# Substitutions in a nanobody against a DUF6894 protein

The target is a DUF6894 domain-containing protein from Aurantimonadaceae.

Target sequence: MARYFFDVQDGPDFVKDEDGHDCAAISDVRIAAMKALPAMIGARIPDGDGYRVSVIVRDDEDHAIYRASLTLESTWLSNRDGQ

Starting nanobody, numbered sequentially along the chain: QVQLVESGGGLVQAGDSLRLSCAASGRTSRYSNVGWFRQALGKEREFVAVISGLGGSTYYTDSVKGRFTISRDNAKNTVYLQMNSLKPEDTAVYYCARREGLFFSPEESAGRYPYWGQGTQVTVSS

All structures and effects on binding described here come from computer prediction, not laboratory measurement.

## Trial 1: Y31S and R112I

What is your call on Y31S with R112I: keep, cut, or indifferent?

Cut; predicted binding worsens. In the starting nanobody, Y31 in CDR1 packs against target V8, D10 and M40 and hydrogen bonds to D10. R112 in CDR3 forms a salt bridge with target D19. The variant has no reliable docked position, so losing either the ring or the charge could be responsible.

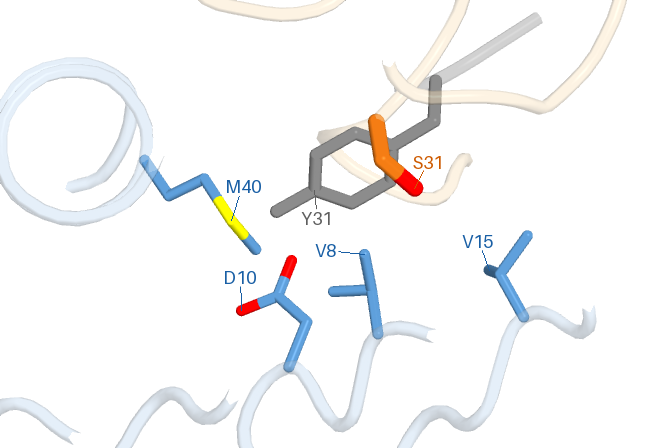
Y31S near target V8, D10, V15 and M40, with the old side chain gray, the new one orange and target residues blue. Each close-up shows one of several predicted models, with close polar atoms joined by dashes; the text goes by what most predictions agree on, which may be fewer bonds.

## Trial 2: E100V and F104I

Would you expect E100V with F104I to loosen this binder's hold on the target?

No, the predicted hold tightens, and this becomes the working design. Both sites are in CDR3. Binder V100 rests against target V15, as the glutamate did, and a nonpolar side chain plausibly suits that neighbor better. Position 104 makes no lasting contact either way. Binder R112 now also packs against target D19, while binder L102 leaves target M40. Neither substitution can take sole credit.

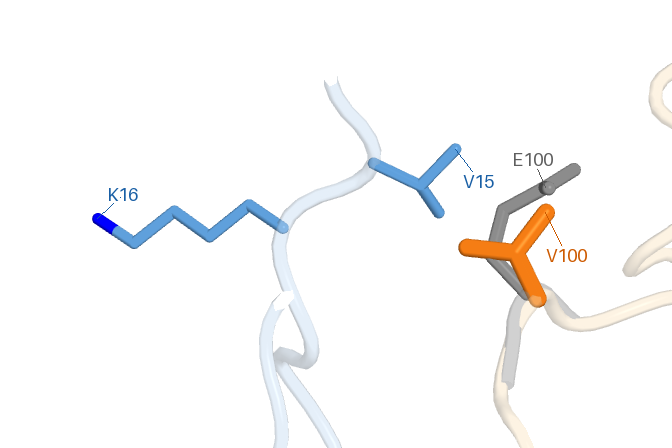
E100V beside target V15 and K16.

## Trial 3: Y31W and L54F

Is binding gained or reduced with Y31W and L54F?

Greatly reduced, by prediction. Binder Y31 had lain against target V8, D10 and M40, and L54 in CDR2 against the helical target residues A39 and M40. Larger rings might crowd this shared surface, but the variant cannot be placed with confidence, so that remains a guess.

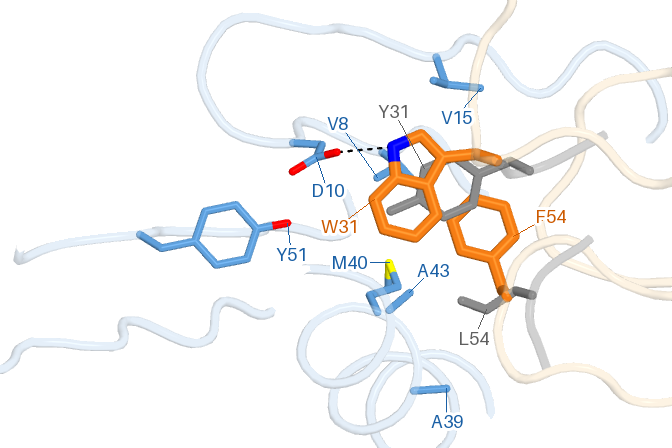
Y31W and L54F with target V8, D10, V15, A39, M40, A43 and Y51.

## Trial 4: G53L and S105T

Is binding to the target lower or higher after G53L and S105T?

Higher in the prediction, so both join the working design. Binder position 53 in CDR2 makes no consistent target contact before or after, and T105 in CDR3 only grazes target H21. Binder F103 gains packing against target A36, while V100 loses target V15. The benefit may be indirect, through loop shape.

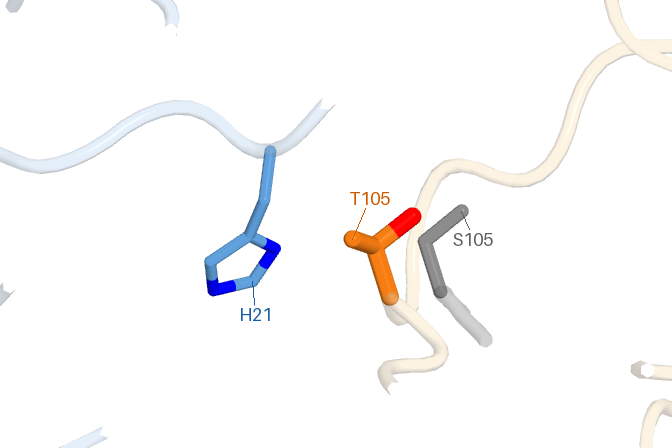
S105T beside target H21.

## Trial 5: R30T and Y31L

Would you keep R30T with Y31L, cut it, or call it indifferent?

Cut; predicted binding worsens sharply. In the working design, CDR1 residue R30 forms a salt bridge with target D10, packs against M40, and hydrogen bonds to Y51 and the M40 backbone. Binder Y31 also bonds to target D10. Threonine lacks arginine's reach and charge, and leucine has no hydroxyl, which may be why no dependable pose emerges.

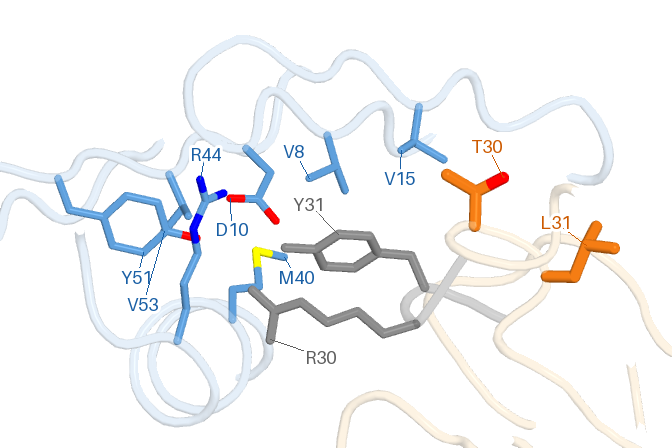
R30T and Y31L, laid onto the earlier design's pose, with target V8, D10, V15, M40, R44, Y51 and V53.

## Trial 6: T105D and R112K

Should T105D with R112K loosen the binder's hold?

Yes, the modelled hold loosens. Binder K112 preserves the arginine's salt bridge and packing with target D19, though it lies near the positive target R3. Binder D105 hydrogen bonds to target H21, which threonine only brushed, but brings negative charge close to target D19. Repulsion may outweigh the new bond.

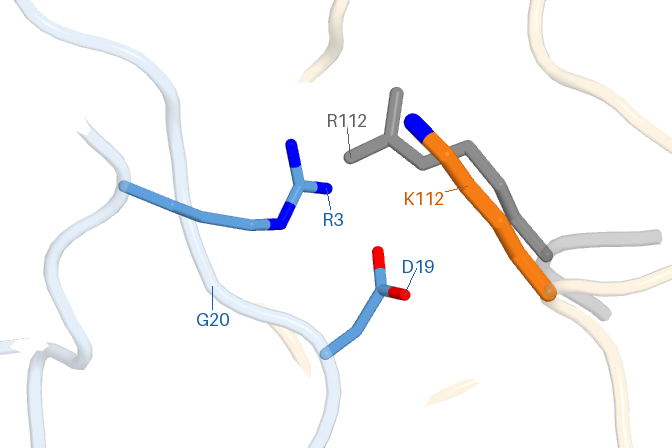
R112K with target R3, D19 and G20.

## Trial 7: F103Y and T105S

Do F103Y and T105S bring a gain or a reduction in binding?

A predicted reduction. Binder F103 in CDR3 packs against target F6, H21, A32 and A36. Tyrosine adds a hydrogen bond to the A32 backbone but loses A36, suggesting that its hydroxyl shifts the ring unfavorably. Binder S105 also gives up the faint touch on target H21, so the cause may be shared.

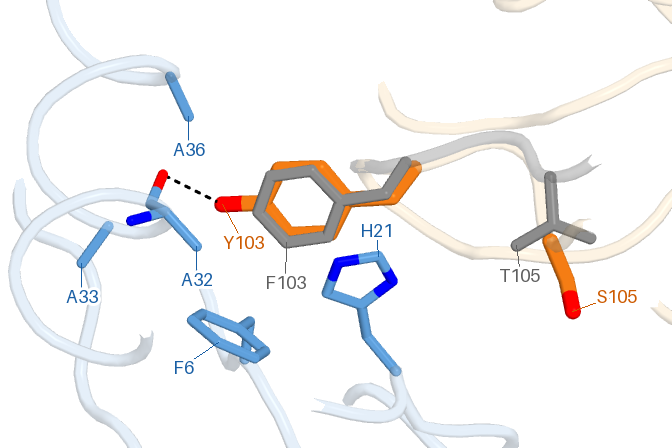
F103Y and T105S with target F6, H21, A32, A33 and A36.

## Trial 8: F103I and R112S

After F103I and R112S, is binding lower or higher?

Lower, as computed. Binder I103 still meets target F6, H21 and A32 but misses A36, and S112 cannot replace the arginine's salt bridge to target D19. Binder R99 trades its own D19 salt bridge for one with target D17, and hydrogen bonds to target H21 and the G20 backbone. These new bonds apparently do not compensate.

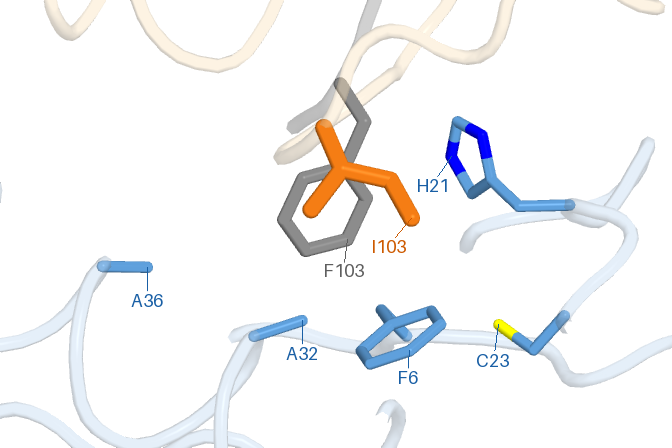
F103I with target F6, H21, C23, A32 and A36.

## Trial 9: S29T and G55D

Give me a call on S29T with G55D: keep, cut, or indifferent?

Keep; predicted binding improves, and both enter the working design. In CDR1, T29 packs against target V15, which serine only skimmed, and binder V100 regains its contact with V15. In CDR2, D55 lightly touches target A39, where glycine had no stable contact. Threonine's extra methyl group is a plausible contributor, though it is not tested alone.

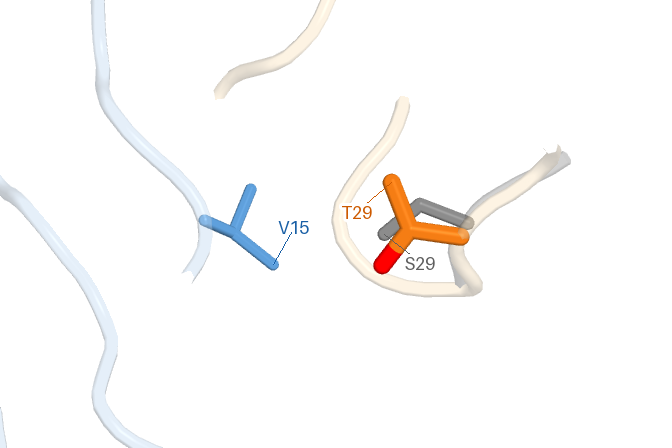
S29T beside target V15.

## Trial 10: L102Q and F103I

Would you expect L102Q with F103I to loosen the hold on the target?

Yes, it is predicted to loosen greatly, with no trustworthy pose. Binder L102 in CDR3 had nestled against target V8, M40 and V55, all nonpolar. F103I still docked in trial 8, which points toward the polar glutamine as a poor fit, although the partner substitutions differ.

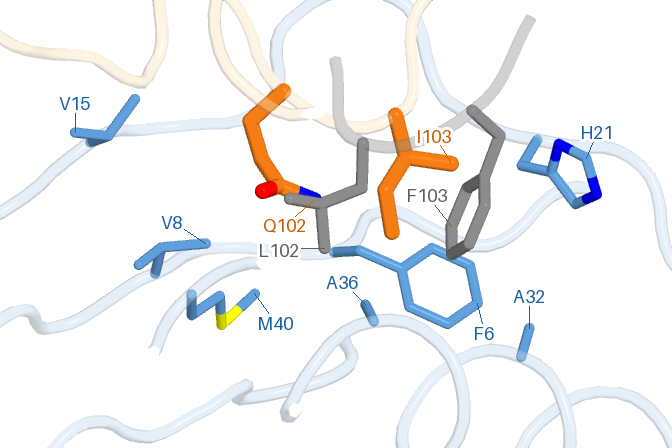
L102Q and F103I with target F6, V8, V15, H21, A32, A36 and M40.

## Trial 11: Y31V and D55E

Is binding gained or reduced with Y31V and D55E?

The prediction is a large reduction. Binder V31 reaches only target V8, giving up the tyrosine's packing on D10, V15 and M40 and its hydrogen bond to D10. Binder E55 grazes target A39 just as aspartate did. Binder L102 picks up target F6 and A36, while F103 loses A36. The missing tyrosine is the likelier cause.

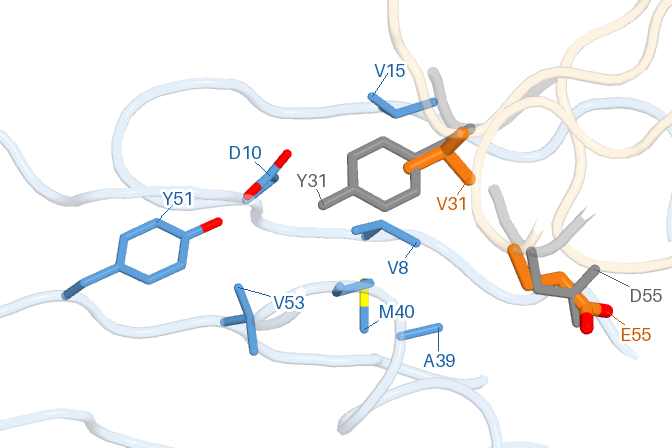
Y31V and D55E with target V8, D10, V15, A39, M40, Y51 and V53.

## Trial 12: Y31W and R112Y

Is binding lower or higher after Y31W and R112Y?

Far lower in the model, which finds no convincing placement. Binder Y112 lacks the charge for a salt bridge with target D19. Binder W31 is aromatic but differs from tyrosine in shape and hydrogen bonding geometry, so a ring alone may not satisfy the site around target V8 and D10.

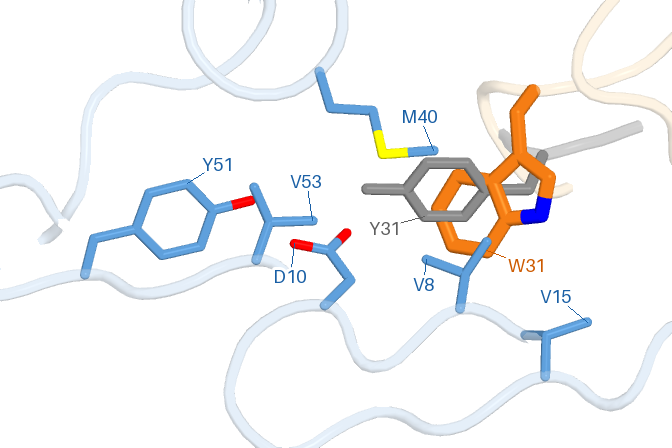
Y31W with target V8, D10, V15, M40, Y51 and V53.

## Trial 13: R99K and R112Y

What is the call on R99K with R112Y: keep, cut, or indifferent?

Cut; computed binding worsens. Both CDR3 arginines had formed salt bridges with target D19. Binder K99 keeps its bridge, but Y112 merely packs there, and binder F103 loses target A36. Removing the positive charge near target R3 apparently does not offset these losses. Since Y112 docks here, W31 looks more responsible for the steep drop in trial 12.

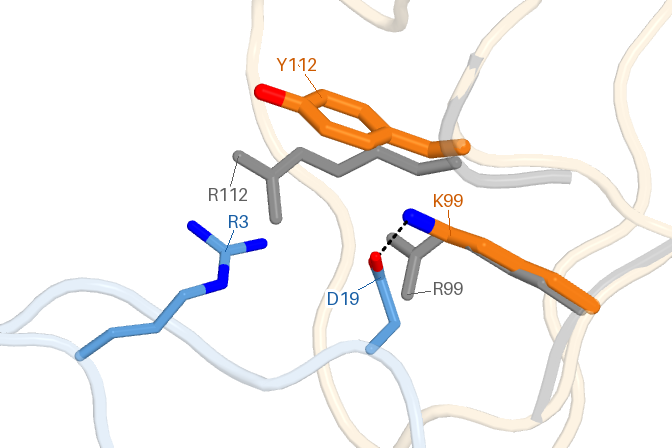
R99K and R112Y with target R3 and D19.

## Trial 14: R99Y and F103Y

Do you expect R99Y with F103Y to loosen the binder's grip?

Yes, the predicted grip loosens. Binder Y99 lies against target D19 without the arginine's salt bridge. Binder Y103 again bonds to the target A32 backbone and loses A36. Packing also disappears between binder V100 and target V15, and between binder R112 and target D19. Either tyrosine could contribute.

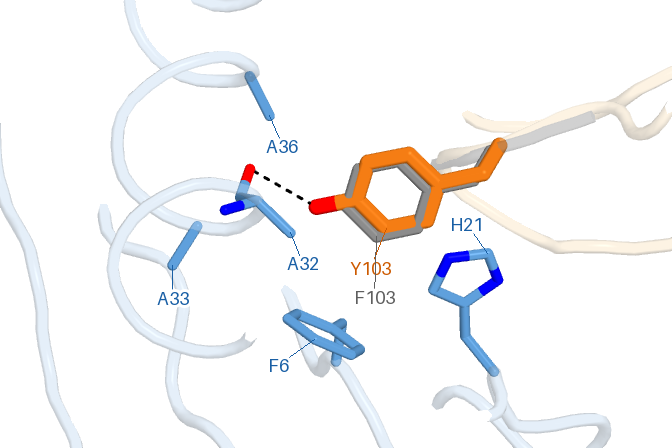
F103Y with target F6, H21, A32, A33 and A36.

## Trial 15: Y31L and F103Y

With Y31L and F103Y, is binding gained or reduced?

Predicted binding is sharply reduced, and the binder's position is uncertain. Binder Y103 docked in both earlier appearances, so suspicion falls mainly on L31. Leucine cannot hydrogen bond to target D10 and probably covers less of target V8, V15 and M40 than tyrosine does.

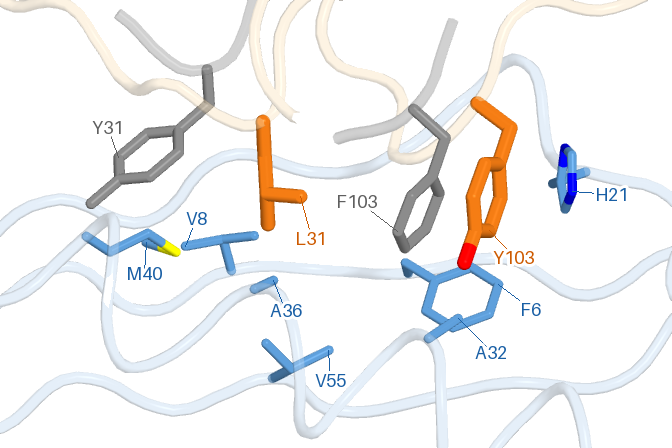
Y31L and F103Y with target F6, V8, H21, A32, A36, M40 and V55.

## Trial 16: Y31L and V100R

Does binding end up lower or higher after Y31L and V100R?

Much lower, by prediction, again without a credible pose. The binder loses Y31's ring and its bond to target D10, while a long, charged arginine replaces the valine against target V15. Earlier L31 variants also fell steeply, so little can be concluded about R100 itself.

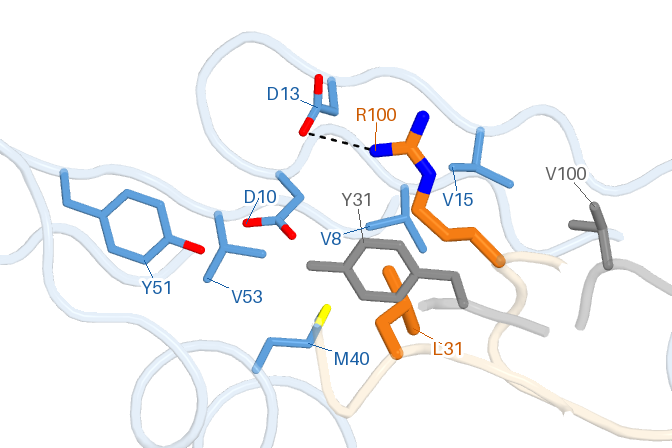
Y31L and V100R with target V8, D10, D13, V15, M40, Y51 and V53.

## The overall best design

The working design from trial 9 is the best of the run, carrying S29T, G53L, G55D, E100V, F104I and S105T. Its predicted binding is far better than the starting nanobody's, though confidence in the modelled interface is moderate.

Final sequence: QVQLVESGGGLVQAGDSLRLSCAASGRTTRYSNVGWFRQALGKEREFVAVISLLDGSTYYTDSVKGRFTISRDNAKNTVYLQMNSLKPEDTAVYYCARRVGLFITPEESAGRYPYWGQGTQVTVSS

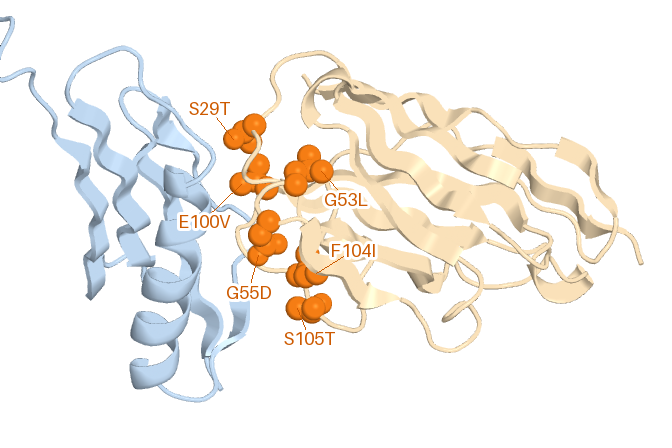
The whole final complex, with the target pale blue, the binder pale orange and side chains that differ from the start as orange spheres.

## What this target wants from a binder

The predictions favor tyrosine at binder position 31, covering target V8, V15 and M40 while hydrogen bonding to D10. Every variant that replaces it fares worse, usually far worse. Beside it, binder R30 supplies positive charge for target D10.

They also favor nonpolar packing: binder L102 against target V8, M40 and V55, F103 against target F6, H21, A32 and A36, and L54 against target A39 and M40. Modest side chains such as binder T29 and V100 suit target V15, and arginines at binder positions 99 and 112 pair with target D19.

The modelled results argue against a polar residue at binder position 102, tyrosine or isoleucine at 103, an acid at 105, and loss of positive charge at 99 or 112. Substitutions always come in pairs here, so these preferences are inferences. The predicted gains come from changes around the edges that leave the main contacting side chains in place.